Editing a nanobody against a DUF4873 domain-containing protein

The surface this nanobody covers on its target, a DUF4873 domain-containing protein, consists mostly of strands, with a short stretch of loop. It presents proline, tryptophan and small nonpolar side chains alongside threonines and charged groups.

Target sequence: MDEDDYAGPATVEVAGRELAVWARMVAVFEPTDGQTHWSGRLNSDHTLHELLDGSSTEITLRTTDGRATGKIGDPDPWGRYRVTGTGHPPFPPAPFPPAPVPLS

Starting nanobody: QVQLVESGGGLVQPGGRLRLSCAASGFTDSSFFMQWYRQSPGTERELVAAILWSNGETDYGDSVKGRFTISRDNAKTTVYLEMNSLKPEDTATYYCSALQGANTYWGRGTQVTVSS

The predicted pose of the binder on its target:
């Protein structure tokens, strides 16, 4: 059962490269610091694995309607990478921003 | 520059089937998603299906899983949406979309109407 706030396509920017990856993410307001925190997992990707070389590093995540900077950390046993960030998440709240609407 | 052209919409009876196509051009590499979204009047648009071009992996919205299939023709850079067991609630404008890098691209949309 899918309990993520976002599950779908994303672009991760890391080490000067932009890669299309599947992402599952949530955002939670943390009373202790008064900020929204977001976290999730990026599906395994061969190129992403080669770029990260086992280091935690800064990234930018983008979806159709949002972007944010964050960090990418250790992969799980299935090769999925954990991502985290603070502030506005890289996915939109519902409803989505306006899509282009054809006139014809 | 990325361009997307949908086709294949129309009027169909409940239980029927349709195939949508989206011809795409202008990508610089295979690291992108092709996506189908839909929107009915008075509702939020919803992601229907997506395919990761680099490896062909697919995912679907819960409301269409098992009934719709996204597929591709790599040689033509064309994505398809096979819609089976159509229901009146599938009535919507269907949009082809692509996500590559910092950019999201949208087609003009094609209407699908499921009605008796």
């Amino acid at each position: 059962m899918d309990e993520d706030d976002y599950a779908g396509p994303a672009t991760v920017e890391v080490a000067g490269r932009e890669l299309a990856v599947w992402a599952r993410m949530v955002a939670v307001f943390e009373p202790t610091d008064g900020q929204t925190h977001w976290s999730g997992r990026l599906n395994s990707d061969h190129t992403l694995h080669e770029l990260l070389d086992g280091s935690s590093t800064e990234i930018t995540l983008r979806t159709t309607d949002g972007r944010a900077t964050g960090k990418i950390g250790d992969p799980d046993p299935w090769g999925r990478y954990r991502v985290t960030g603070t502030g506005h998440p890289p996915f939109p709240p519902a409803p989505f921003p306006p899509a282009p609407v054809p006139l014809s | 520059q990325v361009q997307l052209v949908e086709s294949g919409g129309g009027l169909v009876q409940p239980g029927g089937r349709l195939r949508l196509s989206c011809a795409a051009s202008g990508f610089t590499d295979s690291s992108f998603f092709m996506q189908w979204y839909r929107q009915s009047p008075g509702t939020e648009r919803e992601l229907v299906a997506a395919i990761l071009w680099s490896n062909g992996e697919t995912d679907y919205g819960d409301s269409v899983k098992g009934r719709f299939t996204i597929s591709r023709d790599n040689a033509k850079t064309t994505v398809y949406l096979e819609m089976n067991s159509l229901k009146p609630e599938d009535t919507a404008t269907y949009y082809c979309s692509a996500l590559q890098g910092a950019n999201t691209y949208w087609g003009r949309g094609t209407q699908v109407t499921v009605s008796s």

Residues are numbered sequentially along each chain, not by an antibody scheme. Every structure and outcome here comes from prediction rather than measurement. Each design edits the nanobody and is compared with the incumbent, the best design so far, beginning with the starting sequence.

1. Glu57 in CDR2 hydrogen-bonds to the target's Trp22 and rests against it. Does Glu57 to Arg push affinity up or down? Predicted affinity goes far down, and the edit is dropped. No reliable binding arrangement emerges, perhaps because the longer, positive side chain cannot accept a hydrogen bond from the tryptophan ring as glutamate can.

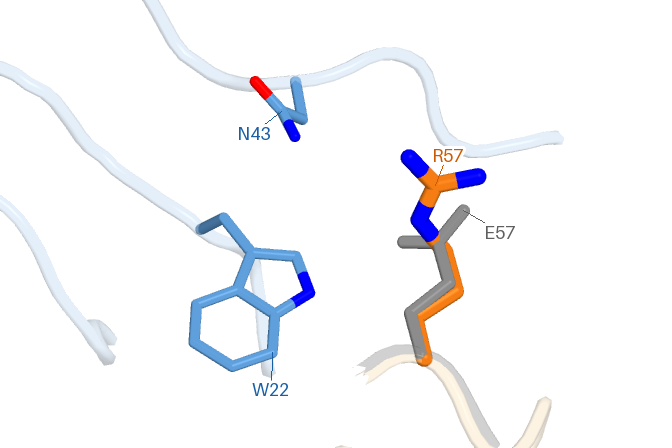
Glu57 to Arg is overlaid on the incumbent's pose near target Trp22 and Asn43, with the old side chain gray, the new one orange and target residues blue. Each close-up shows one of several predicted models, with close polar atoms joined by dashes; a bond that most other predictions lack is treated as absent in the text.

2. Phe33 in CDR1 lies against the target's Pro9, Ala20, Val21 and Trp22. Is binding enhanced by Phe33 to Met? No, predicted binding is greatly diminished, and Phe33 stays. The complex becomes uncertain. Methionine is also nonpolar, but its flexible chain probably covers this patch less well than a flat ring.

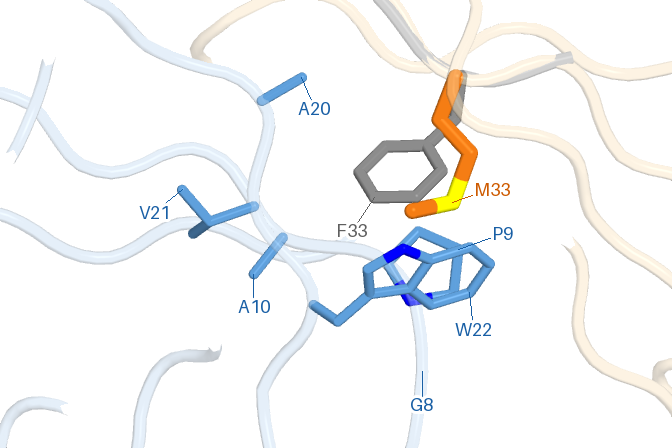
Phe33 to Met is overlaid on the incumbent's pose among target Pro9, Ala20, Val21 and Trp22.

3. Phe32 in CDR1 only grazes the target's Ala20, while Glu57 bonds to target Trp22. How does Phe32 to Tyr with Glu57 to Arg affect recognition? Modelled recognition suffers badly, and neither edit is kept. The nanobody has no dependable placement. The arginine causes a large loss by itself, so this says little about the tyrosine.

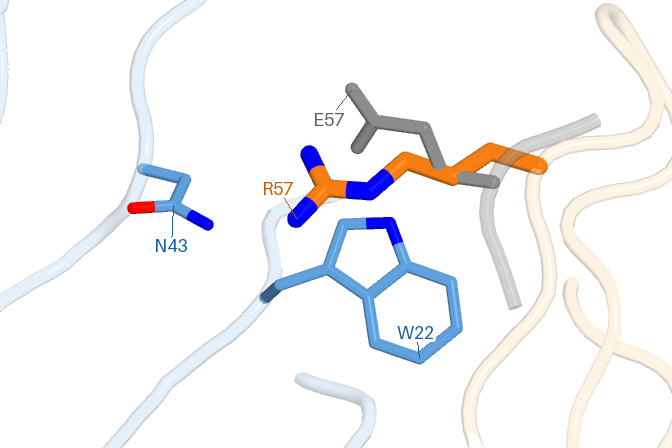
Glu57 to Arg is shown with target Trp22 and Asn43.

4. Phe33 covers the target's nonpolar patch, and Thr104 in CDR3 meets target Thr64 in the loop. Does Phe33 to Val with Thr104 to Ser sacrifice binding strength? Yes, much predicted strength is lost, and the incumbent stands. The new contacts cannot be assigned. Both edits shrink a contacting side chain, which may leave gaps, but their effects cannot be separated.

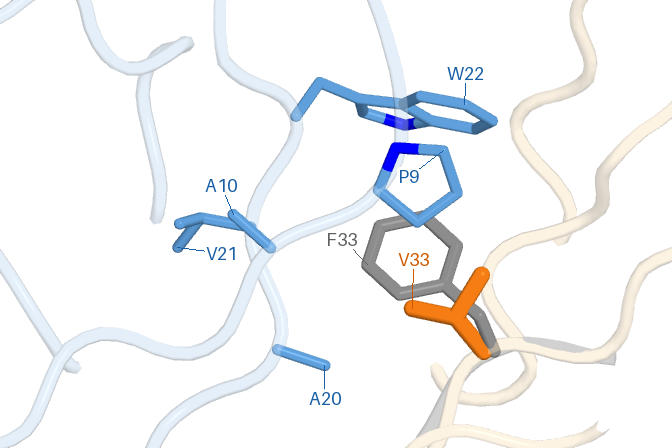
Phe33 to Val is overlaid on the incumbent's pose beside target Pro9, Ala20, Val21 and Trp22.

5. Leu52 in CDR2 nestles against the target's Ala20 and Trp22. Would you expect Leu52 to Pro to loosen the nanobody's hold? Yes, the computed hold loosens sharply, so leucine remains. No convincing complex appears. Proline has less reach and restricts the backbone, so it may both remove packing and distort CDR2.

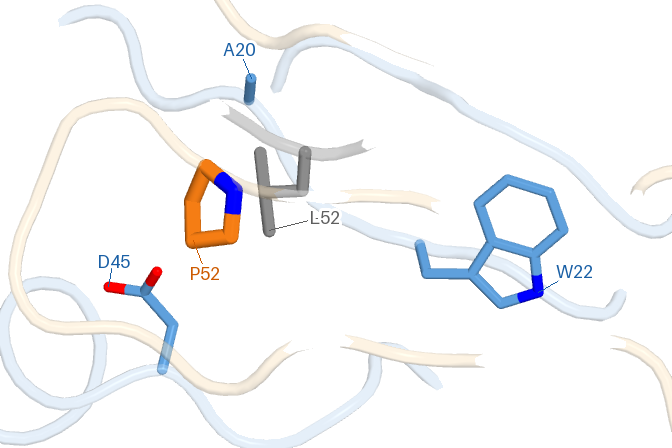
Leu52 to Pro is shown with target Ala20, Trp22 and Asp45.

6. Phe32 brushes the target's Ala20, and Leu99 in CDR3 presses on target Pro9 and Ala10. Is Phe32 to Tyr with Leu99 to Pro helpful, harmful or neutral? It is very harmful to predicted binding, and both edits are discarded. The interface is unresolved. Proline could bend CDR3 away from the target strand, though the tyrosine may share the blame.

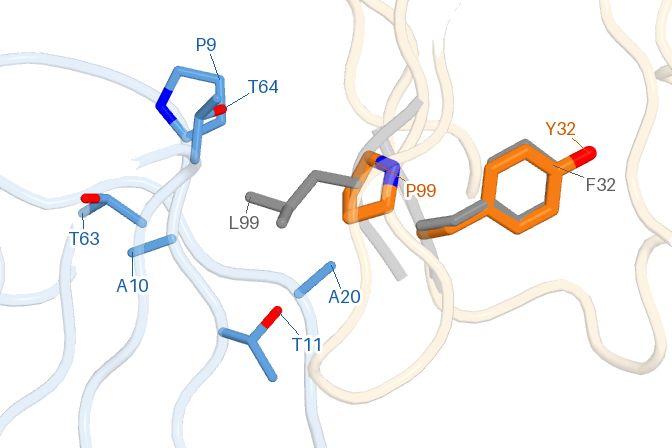
Phe32 to Tyr and Leu99 to Pro are overlaid on the incumbent's pose near target Pro9, Ala10, Thr11 and Ala20.

7. Glu57 and Asp59 in CDR2 both touch the target's Trp22, with Glu57 supplying a hydrogen bond. Does Glu57 to Leu with Asp59 to Val move affinity up or down? Far down, by prediction, leaving the incumbent in place. No trustworthy pose results. Greasy side chains might seem suited to tryptophan, but neither can hydrogen-bond, which may explain the pair's cost.

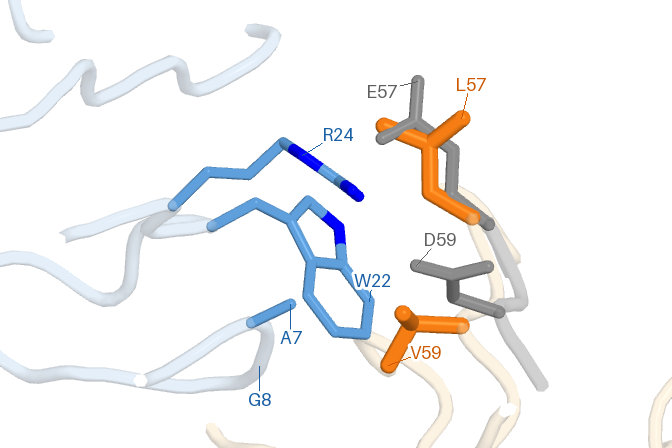
Glu57 to Leu and Asp59 to Val are shown with target Ala7, Gly8, Trp22 and Arg24.

8. In CDR3, the backbone of Gly101 hydrogen-bonds to the target's Thr11, and Ala102 touches target Arg62. Does Gly101 to Asp with Ala102 to Tyr enhance binding? No, expected binding is much diminished, and the small residues stay. The nanobody's position becomes doubtful. Added bulk at either site could keep the CDR3 backbone from approaching the target.

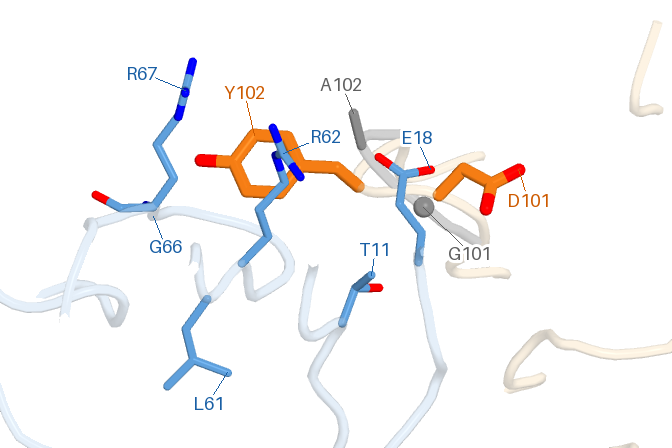
Gly101 to Asp and Ala102 to Tyr are overlaid on the incumbent's pose near target Thr11, Glu18 and Arg62.

9. Phe32 makes only glancing contact with the target's Ala20. What does Phe32 to Val do to recognition? Predicted recognition suffers severely, and the edit is rejected. No clear binding mode remains. So faint a contact does not explain the loss; the ring may instead support the shape of CDR1.

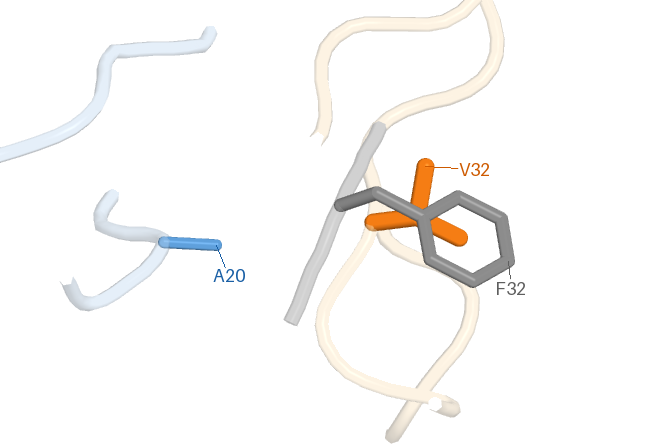
Phe32 to Val is shown with target Ala20.

10. Leu52 offers a nonpolar surface to the target's Ala20 and Trp22. Does Leu52 to Asp sacrifice strength? Yes, computed strength falls steeply, and Leu52 is retained. The complex cannot be modelled with confidence. Burying a charge here is probably costly, and aspartate, like proline, lacks leucine's nonpolar reach.

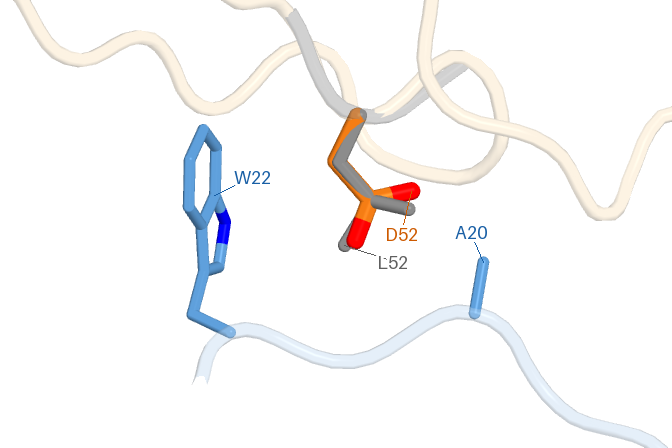
Leu52 to Asp is overlaid on the incumbent's pose beside target Ala20 and Trp22.

11. Ser30 in CDR1 has no consistent target contact, while Glu57 touches and hydrogen-bonds to target Trp22. Would you expect Ser30 to Asn with Glu57 to Gln to loosen the hold? No, the predicted hold tightens greatly, and this design becomes the incumbent. Gln57 keeps both interactions with Trp22, Asn30 finds no regular partner, and the nanobody's framework Leu47 now meets target Pro9. A neutral amide may sit against the ring more easily than a charge, but neither edit is tested alone.

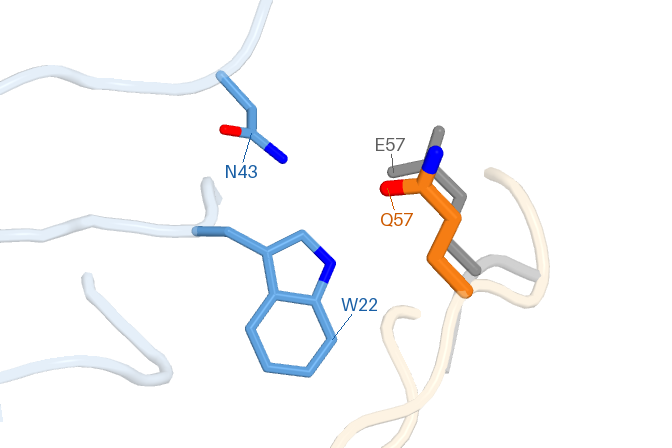
Glu57 to Gln is shown with target Trp22 and Asn43.

12. Gln57 now lies along the target's Trp22 and hydrogen-bonds to it. Does Gln57 to Thr help, hurt or change nothing? It hurts modelled binding, so glutamine stays. Thr57 preserves the hydrogen bond but loses the packing, and the nanobody's Gln35 no longer rests on target Pro9. Threonine seems too short to do both of glutamine's jobs.

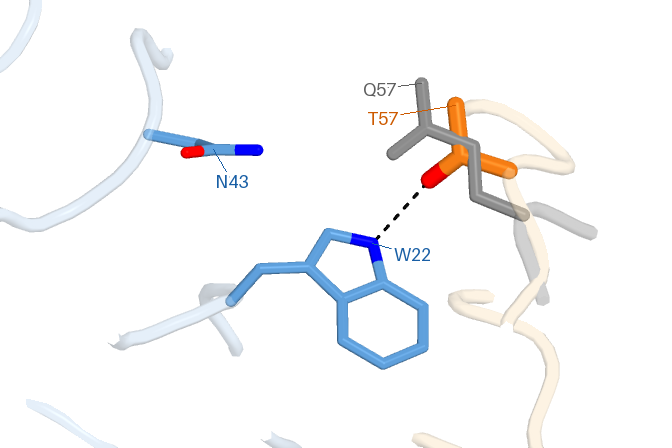
Gln57 to Thr is shown with target Trp22 and Asn43.

13. Phe33 sits on the patch around the target's Pro9 and Trp22, and Gly101 bonds through its backbone to target Thr11. Which way does Phe33 to Trp with Gly101 to Lys push affinity? Predicted affinity drops a long way, and the incumbent holds. The bound arrangement is unreliable. The larger ring may crowd the patch, lysine may disturb the CDR3 backbone, or both.

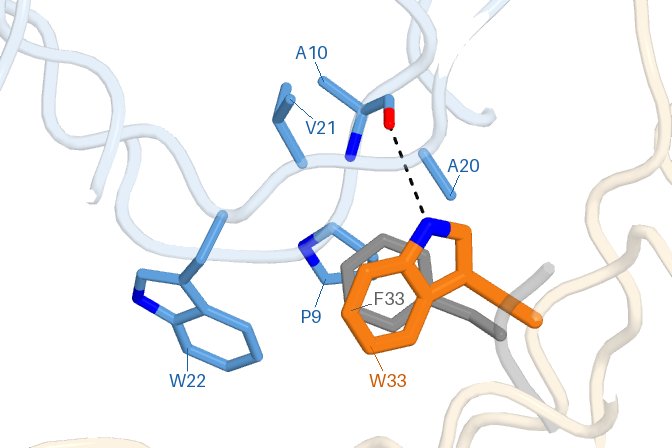
Phe33 to Trp is shown among target Pro9, Ala20, Val21 and Trp22.

14. Phe32 skims the target's Ala20, while Phe33 lies firmly on the nonpolar patch. Is binding enhanced by Phe32 to Pro with Phe33 to Leu? No, computed binding is heavily diminished, and both phenylalanines remain. No interface can be defined with confidence. Removing adjacent rings while adding a proline plausibly reshapes CDR1.

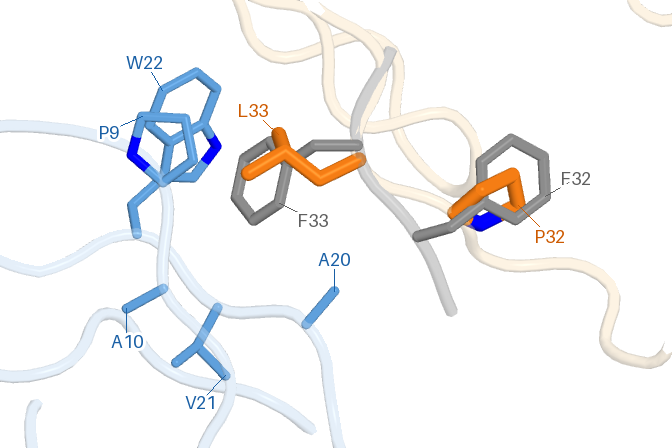
Phe32 to Pro and Phe33 to Leu are overlaid on the incumbent's pose near target Pro9, Ala20, Val21 and Trp22.

15. Phe33 spans the target's Pro9, Ala20, Val21 and Trp22. How does Phe33 to Leu alone affect recognition? Recognition is predicted to suffer greatly, and the edit is set aside. The pose is again uncertain, even with Phe32 intact. Together with the methionine result, this suggests that the patch needs phenylalanine's shape as well as its hydrophobicity.

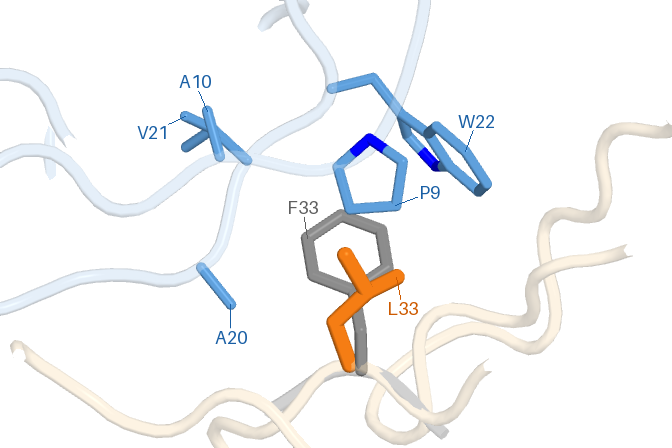
Phe33 to Leu is overlaid on the incumbent's pose among target Pro9, Ala20, Val21 and Trp22.

16. In CDR2, Ile51 scarcely reaches the target's Trp22, whereas Asp59 leans on it. Does Ile51 to Pro with Asp59 to Val give up strength? Yes, a great deal in the prediction, so neither edit carries forward. No credible placement emerges. Proline may disrupt the backbone between the nanobody's Ala50 and Leu52, which both contact target Trp22, but the valine's share is unknown.

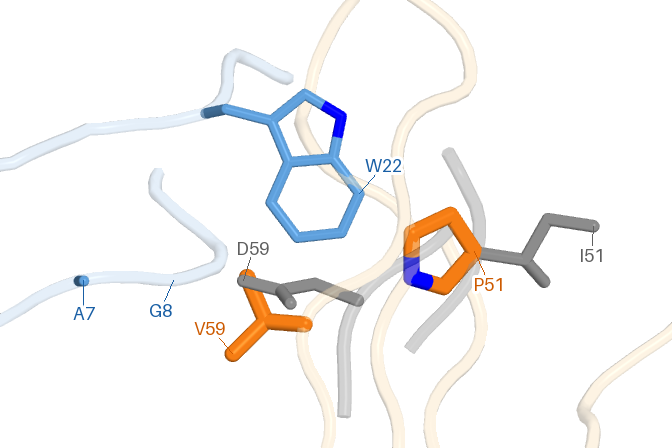
Ile51 to Pro and Asp59 to Val are overlaid on the incumbent's pose near target Ala7, Gly8 and Trp22.

17. Gln100 in CDR3 has only marginal contact with the target's Thr11. Would you expect Gln100 to Tyr to loosen the hold? No, the modelled hold tightens, making this the incumbent. Tyr100 has no persistent target contact itself. However, the nanobody's Leu99 now also reaches target Thr11 and Thr63, and its Ala102 backbone hydrogen-bonds to target Glu18. The gain is probably indirect, through a better-seated CDR3.

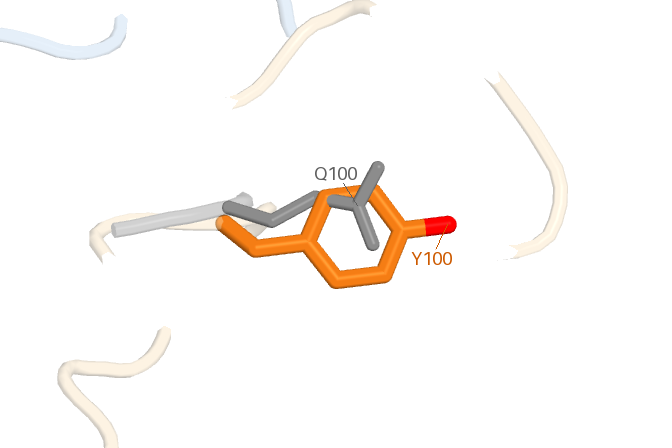
Gln100 to Tyr is shown with no target residue near enough to draw.

18. Ser31 in CDR1 hydrogen-bonds to the backbone of the target's Ala20. Is Ser31 to Ala helpful, harmful or neutral? It is very harmful to predicted binding, and serine is kept. Ala31 merely brushes target Ala20. The missing hydroxyl is the likely cause, since its bond appears to fasten CDR1 to the target strand.

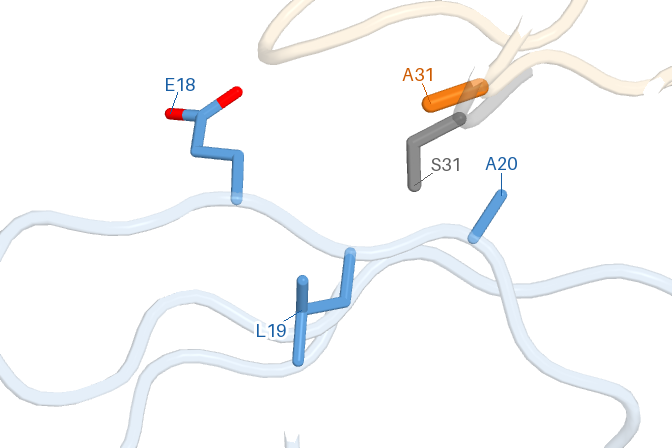
Ser31 to Ala is shown with target Glu18, Leu19 and Ala20.

The best design carries Ser30 to Asn, Glu57 to Gln and Gln100 to Tyr. It is predicted to bind far better than the starting nanobody, with a confidently modelled interface.

Final nanobody: QVQLVESGGGLVQPGGRLRLSCAASGFTDNSFFMQWYRQSPGTERELVAAILWSNGQTDYGDSVKGRFTISRDNAKTTVYLEMNSLKPEDTATYYCSALYGANTYWGRGTQVTVSS

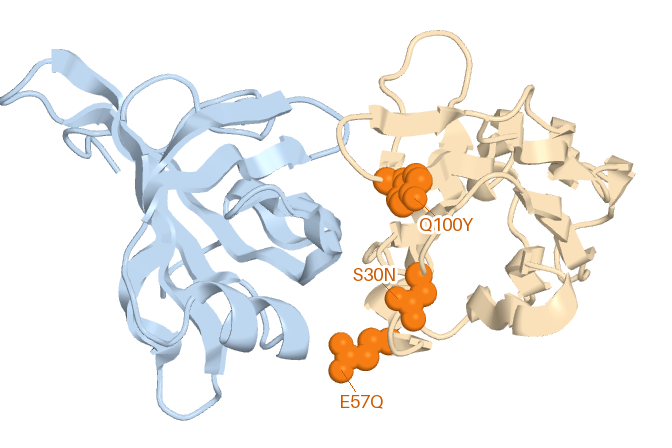
The whole final complex shows the target in pale blue, the nanobody in pale orange and the changed side chains, Asn30, Gln57 and Tyr100, as orange spheres.

On the target's Pro9, Ala20, Val21 and Trp22 patch, the predictions favor a phenyl ring at nanobody position 33 and a nonpolar leucine at 52. Beside these, they favor a hydroxyl at 31 for the target backbone and a side chain at 57 that both hydrogen-bonds to Trp22 and lies against it. Glutamine, introduced together with Asn30, does best there.

In CDR3, they favor Tyr100, with Leu99 providing packing and the small Gly101 and Ala102 offering backbone bonds to target Thr11 and Glu18. The nanobody's Gln35, Tyr37, Thr104 and Trp106 surround target Thr64, and its Arg45 forms a salt bridge with target Asp65, although no single edit tests these contacts.

The predictions argue against replacing Phe33, putting alanine at 31 or valine at 32, placing aspartate or proline at 52, and using arginine or threonine at 57. Other prolines in the binding loops, valine at 59 and larger residues at 101 and 102 also look risky, though they appear only in paired edits.